Researcher: A lysine on one helix of the target, a Streptomyces STAS domain-containing protein, is ringed by side chains from a nanobody's CDR3.

The target sequence is: MVPSGGHSYEHVSDQVTVVTVVGDVDVYTAPYLRELLVELVNHGRVYLVLDMTTVDYLDSTGFGVVVSGLKRVRAHDGRMALVVPDERIRKIFRTTGLIKVFHLFDTVEPAVEFLGREASGVHG

The starting nanobody is: QVQLVESGGGLVQAGDSLRVSCAGSGFIFSSSVLGWFRQAPGKEREFVASIYSDGRTNYADSVRGRFTISRDNAESMMYLQMNSLKPEDTAVYYCAADPFPVDDEEFDDFYFYWGQGTQVTVSS

The two are predicted to dock like this:
């Protein structure tokens, strides 16, 4: 059986893109997510919401892709926000200390609003 | 809250030795990649040395053989022993940490956290 990622994205504004992560993120599906995130950044989309609302499982490979995505947007002066309502998944980010570098949300709308503010005129 | 605090800088003569230290808190120190950078007035910040969680080290060519990076995970401390100091070593020295290393060479030099710096001045 050939695995598929099923991940998608939507440009919800001139600056902000929502990436919908579908299914588990593991050794079989993480490469598709990585490729999508790389392509978005290469095309100047560096304010990304990663919507993990339906993610039930995240192994070390999937975790690495999410962290690499954060580093990639940060290297291009962008930001990433995560939508992670599932407490089991959120605990992983808490125990690793990643909650301090990710902006975690329960739903998409606040995450989009946050990144819109970061993108639209708050410059240092 | 994450903190990196450098200490041990000062004024020394060419040929002298000096040890600078970095205290880390608020992140998982033992699994972090740690580094030293420096910035002379009017110049870009440059890499000096790094040390991985497994003890591997890297050095800039300009300091190789003279500087030694080390870490004490039990005390959450990183050190830079600087021997045979030269006037061109004069700079503000910054410690840096990446608590979330990934297996991706693209991000080998990416650091999330930076200290405020400690001044090292080497007179001729």
């Amino acid at each position: 059986m050939v695995p598929s990622g099923g991940h998608s994205y939507e440009h919800v504004s001139d600056q902000v893109t929502v990436v919908t992560v579908v299914g588990d993120v593991d050794v079989y599906t993480a490469p598709y997510l990585r490729e999508l995130l790389v392509e978005l950044v290469n095309h100047g989309r560096v304010y990304l919401v990663l919507d993990m609302t339906t993610v039930d499982y995240l192994d070390s490979t999937g975790f690495g892709v999410v962290v690499s995505g954060l580093k990639r947007v940060r290297a291009h002066d962008g930001r990433m926000a995560l939508v992670v309502p599932d407490e089991r998944i959120r605990k992983i980010f808490r125990t690793t200390g990643l909650i301090k570098v990710f902006h975690l949300f329960d739903t998409v709308e606040p995450a989009v609003e946050f990144l819109g503010r970061e993108a639209s005129g708050v410059h240092g | 809250q994450v903190q990196l605090v450098e200490s041990g800088g000062g004024l020394v003569q060419a040929g002298d030795s000096l040890r600078v230290s970095c205290a880390g808190s608020g992140f998982i120190f033992s699994s972090s990649v740690l580094g030293w950078f420096r910035q002379a007035p009017g110049k870009e910040r440059e890499f000096v040395a790094s040390i991985y969680s497994d003890g591997r080290t890297n050095y800039a060519d300009s300091v190789r053989g003279r500087f030694t990076i080390s870490r004490d995970n039990a005390e959450s401390m990183m050190y830079l022993q600087m021997n045979s100091l030269k006037p061109e070593d004069t700079a503000v020295y910054y410690c840096a940490a990446d608590p979330f290393p990934v297996d991706d060479e693209e991000f080998d030099d990416f650091y999330f956290y930076w200290g405020q710096g400690t001044q090292v001045t080497v007179s001729s």

What holds them together?

Modeller: Every structure and binding effect here is a computed prediction, not a measurement. Numbering runs sequentially along each chain, without an antibody scheme. That lysine, target Lys71, forms a salt bridge with binder Asp98 and a hydrogen bond with the Phe100 backbone, while binder Phe107, Phe110 and Phe112 lie against it. Binder Asp104 and Glu106 pair with target Arg34 and Arg72.

Researcher: What does the first step, F107L/D108K/Y113W in CDR3, do?

Modeller: It is predicted to improve binding and becomes the baseline. Binder Leu107 keeps the phenylalanine's contacts with target Ser68 and Lys71 but not Arg72. Trp113 covers target Val101 as the tyrosine did, and position 108 has no steady contact either way. Binder Phe100 shifts from target Gly97 and Val101 toward Phe63 and Val67. No single substitution can be credited from this step.

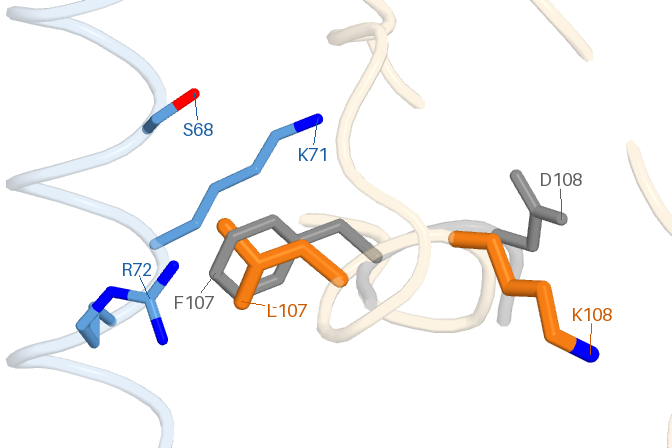
F107L and D108K near target Ser68, Lys71 and Arg72, with old side chains gray, new ones orange and target residues blue. Here and below, any dashes link polar atoms that lie close in one sampled model; a bond that most other predictions lack is treated as absent in the text.

Researcher: And F100L/F110G/W113Y?

Modeller: The calculation strongly disfavors it, and no reliable pose emerges. In the baseline, binder Phe100 touches target Phe63, Gly64, Val67 and Leu98, Phe110 rests on Lys71, Arg74 and Ala75, and Trp113 meets Val101. All three shrink, so lost hydrophobic surface is a plausible cause.

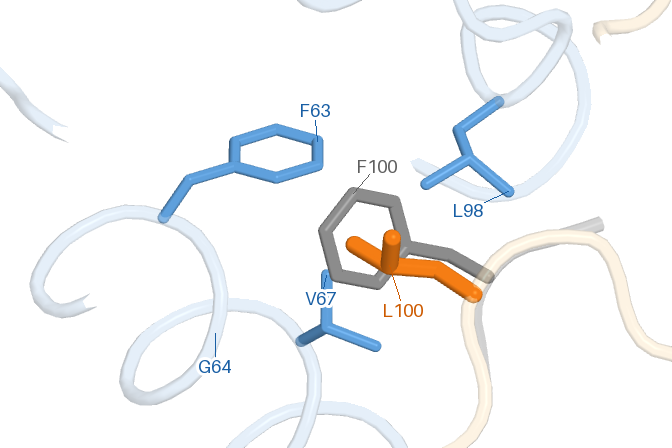
F100L beside target Phe63, Gly64, Val67 and Leu98.

Researcher: What about G26F/E106S/F110G?

Modeller: Predicted binding is sharply reduced, with the placement uncertain. The CDR1 Gly26 backbone normally hydrogen-bonds to target Lys100, and a bulky residue might disturb that. Serine cannot replace Glu106's salt bridge to target Arg72, and the Phe110 ring is removed again. Any of these could be responsible.

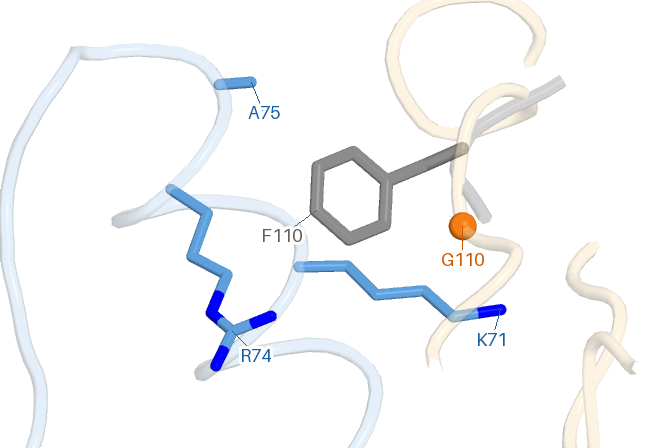
F110G with target Lys71, Arg74 and Ala75.

Researcher: How does V102T fare alone?

Modeller: It is heavily disfavored by the calculation, which yields no trustworthy complex. Binder Val102 sits against target Val67 and Ser68. Threonine has a similar shape but trades a methyl for a hydroxyl, which may be costly in this baseline.

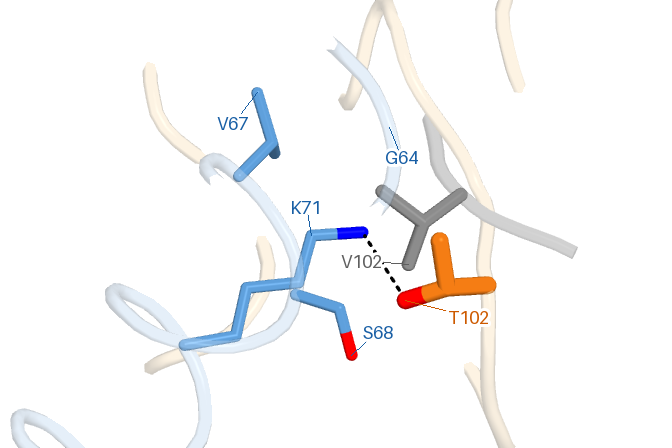
V102T near target Gly64, Val67, Ser68 and Lys71.

Researcher: Then D103G?

Modeller: It is predicted to impair binding severely, leaving the pose unresolved. Binder Asp103 has no steady target contact, so the contacts don't explain this. Glycine might loosen CDR3.

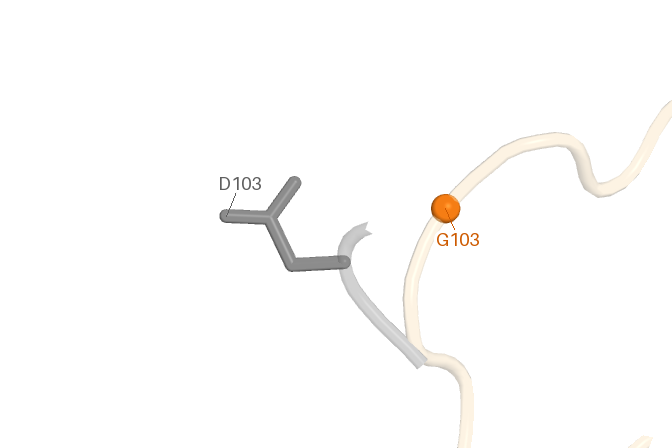
D103G, with no target residue close enough to be drawn.

Researcher: What happens with D98W?

Modeller: Predicted binding falls steeply, and no dependable pose is found. Tryptophan removes the charge that pairs with target Lys71 and adds considerable bulk. Either could account for the loss.

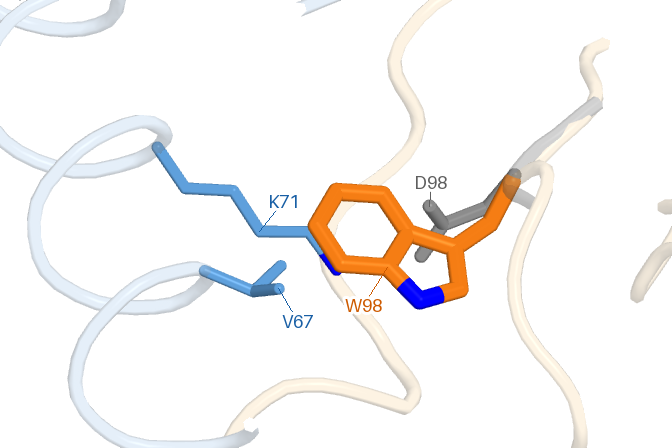
D98W laid onto the earlier design's pose, with target Val67 and Lys71.

Researcher: And I28T/V102T/D109G?

Modeller: This step is favored by the calculation and gives the new baseline. CDR1 Ile28 only grazes target Thr95, Thr96 and Gly97, and Thr28 makes no steady contact. Neither residue at 109 does. Thr102 keeps target Val67 but leaves Ser68, which now hydrogen-bonds to binder Asp104, while Phe100 returns to target Gly97 and Val101. Since V102T alone is disfavored, its effect evidently depends on one or both companions, though the contacts don't show how.

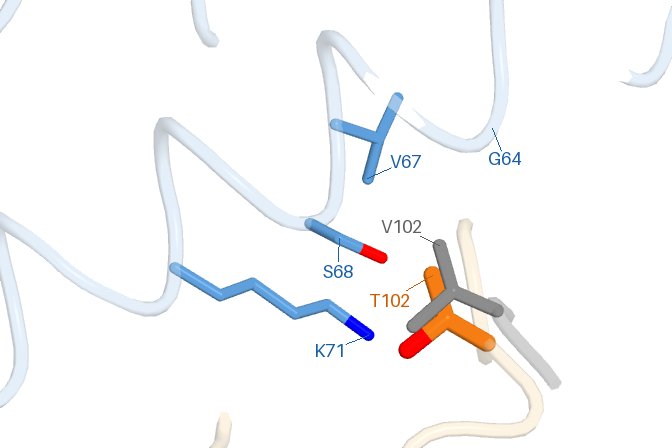
V102T alongside target Gly64, Val67, Ser68 and Lys71.

Researcher: What of F100M/L107H/F110Y?

Modeller: Predicted binding is greatly reduced, without a credible pose. Methionine replaces the ring lying on target Gly97, Leu98 and Val101. Histidine and tyrosine add polar groups where the binder meets target Lys71, Arg72 and Arg74, whose long carbon stems may prefer nonpolar partners. The effects can't be separated.

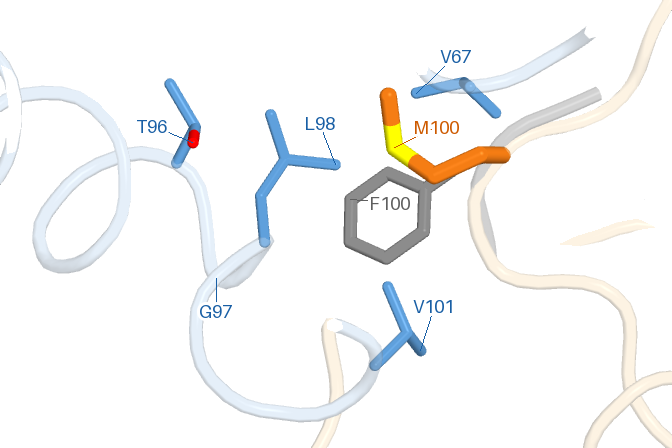
F100M laid onto the earlier design's pose, with target Val67, Thr96, Gly97, Leu98 and Val101.

Researcher: How about F100W?

Modeller: Predicted binding is improved, and Trp100 joins the baseline. It keeps the backbone hydrogen bond to target Lys71 and the packing on Gly97, Leu98 and Val101. It also hydrogen-bonds to the backbone of target Thr96, presumably through the indole NH that phenylalanine lacks. Binder Thr102 gains a hydrogen bond to target Ser68 too. This spot seems to suit a large ring carrying a donor.

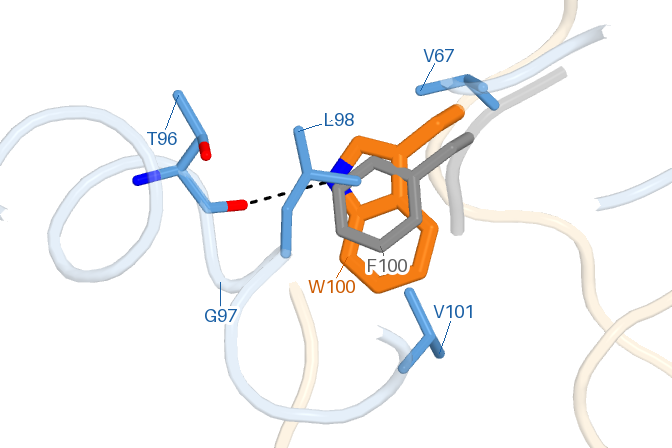
F100W among target Val67, Thr96, Gly97, Leu98 and Val101.

Researcher: And T102K?

Modeller: The calculation disfavors it by a wide margin. Lys102 holds no steady contact, giving up threonine's packing on target Val67 and Ser68 and its hydrogen bond. Binder Trp100 slides toward target Phe63 and loses its bond to Thr96, and Gly26 releases target Lys100. A long, positive side chain probably fits poorly so near target Lys71.

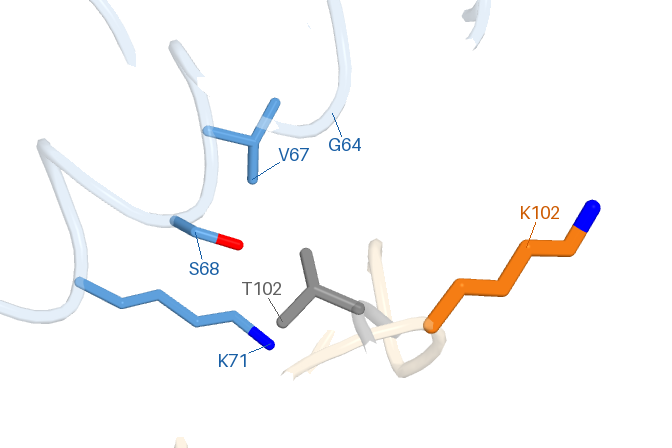
T102K with target Gly64, Val67, Ser68 and Lys71.

Researcher: What does F27Y/D98E/F112V do?

Modeller: It is predicted to impair binding markedly, and the pose becomes unreliable. CDR1 Phe27 only brushes target Lys100. Glu98 keeps the charge but lengthens the reach toward target Lys71. Valine probably cannot span target Val67, Leu70, Lys71 and Val101 as Phe112 does, although nothing isolates that substitution.

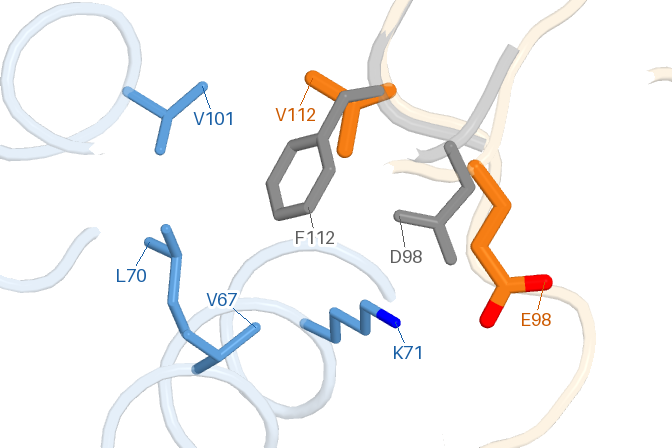
F112V and D98E laid onto the earlier design's pose, with target Val67, Leu70, Lys71 and Val101.

Researcher: And the reversion L107F?

Modeller: Predicted binding is much reduced. Both side chains touch target Ser68, Lys71 and Arg72, and the only contact lost is binder Thr102's packing on Ser68. That hardly explains so large a drop, though the ring may crowd its neighbors. In this baseline, leucine is preferred.

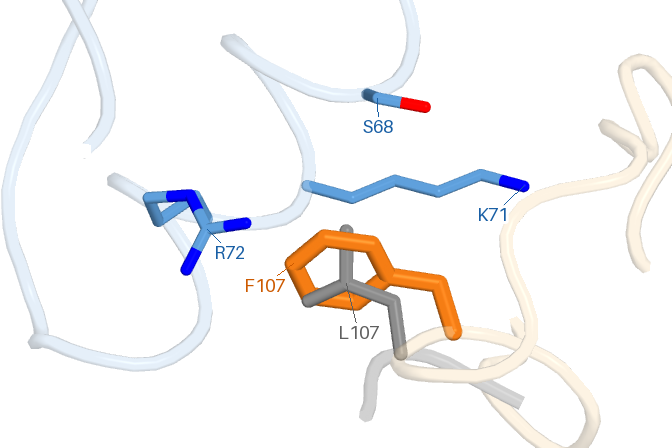
L107F against target Ser68, Lys71 and Arg72.

Researcher: What about G26S/T102I/F112P?

Modeller: The step is strongly disfavored, with no convincing pose computed. Serine restricts the backbone that binds target Lys100, and isoleucine lacks Thr102's hydroxyl for target Ser68. Proline removes the Phe112 ring and may distort CDR3. Which matters most is unclear.

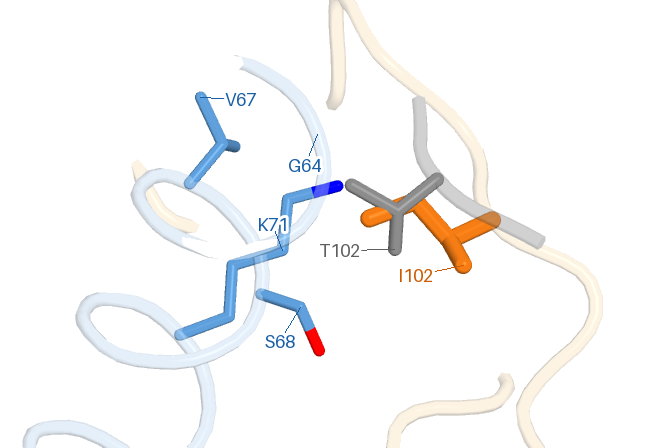
T102I near target Gly64, Val67, Ser68 and Lys71.

Researcher: And D98E/E106I/F112L?

Modeller: Predicted binding drops a long way, and the placement is again uncertain. Ile106 cannot form a salt bridge with target Arg72, Leu112 offers less surface than phenylalanine, and Glu98 may overreach target Lys71. D98E never appears alone, so its own cost is unknown.

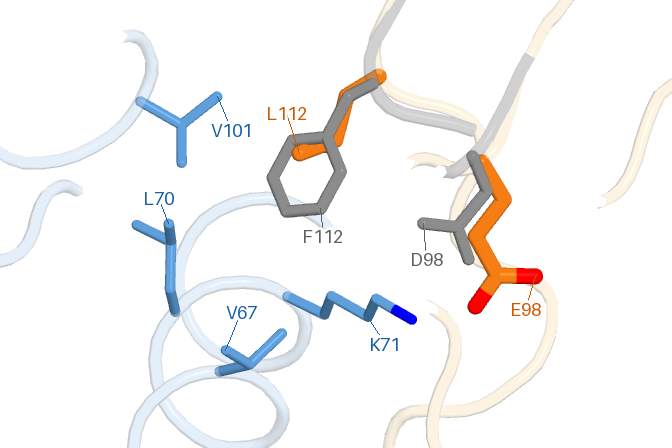
F112L and D98E laid onto the earlier design's pose, with target Val67, Leu70, Lys71 and Val101.

Researcher: How does W100L/T102V/W113Y fare?

Modeller: It is predicted to impair binding substantially. Leu100 keeps the backbone bond to target Lys71 but shifts toward Phe63 and Val67, with no bond to Thr96. Val102 retains only target Val67, and Tyr113 trades target Lys100 for Leu98 while keeping Val101. Binder Gln1 replaces Gly26 in bonding to target Lys100, and Asp104 lets go of Ser68. The new contacts apparently don't compensate for the lost hydrogen bonds.

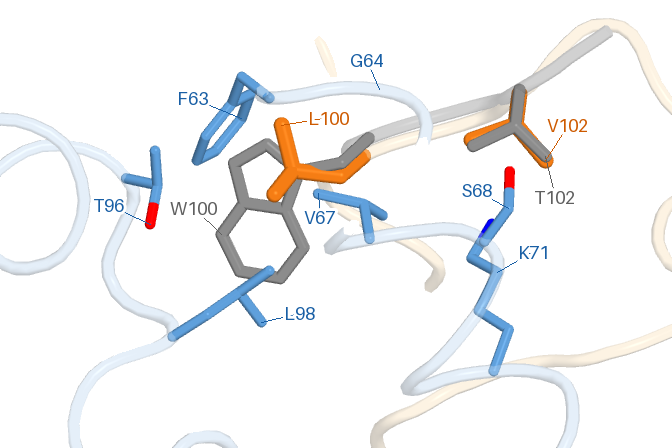
W100L and T102V with target Phe63, Gly64, Val67, Ser68, Lys71, Thr96 and Leu98.

Researcher: Which design comes out best overall?

Modeller: The one carrying I28T/F100W/V102T/F107L/D108K/D109G/Y113W. Its predicted binding is far better than the start's, and its interface is modelled with confidence.

Its sequence is: QVQLVESGGGLVQAGDSLRVSCAGSGFTFSSSVLGWFRQAPGKEREFVASIYSDGRTNYADSVRGRFTISRDNAESMMYLQMNSLKPEDTAVYYCAADPWPTDDEELKGFYFWWGQGTQVTVSS

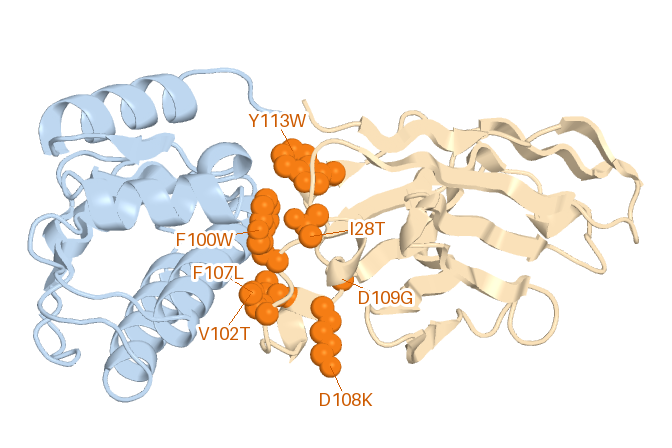
The whole final complex, with the target pale blue, the binder pale orange and side chains that differ from the start as orange spheres.

Researcher: So what does this target want from a binder?

Modeller: The predictions favor a CDR3 that surrounds target Lys71 with Asp98 for charge pairing and Leu107, Phe110 and Phe112 for nonpolar packing. They favor tryptophan at binder position 100, covering target Gly97, Leu98 and Val101 while bonding to the Thr96 backbone. Compact Thr102 suits target Val67 and Ser68, though it is favored only alongside other substitutions. The best design also keeps acidic Asp104 and Glu106 facing the target's arginines, with the Gly26 backbone and Trp113 at target Lys100.

Single substitutions argue against tryptophan at binder position 98, lysine at 102, glycine at 103 and phenylalanine at 107. Shrinking the rings at 100, 110 or 112 also looks unfavorable, but that evidence comes only from combined substitutions.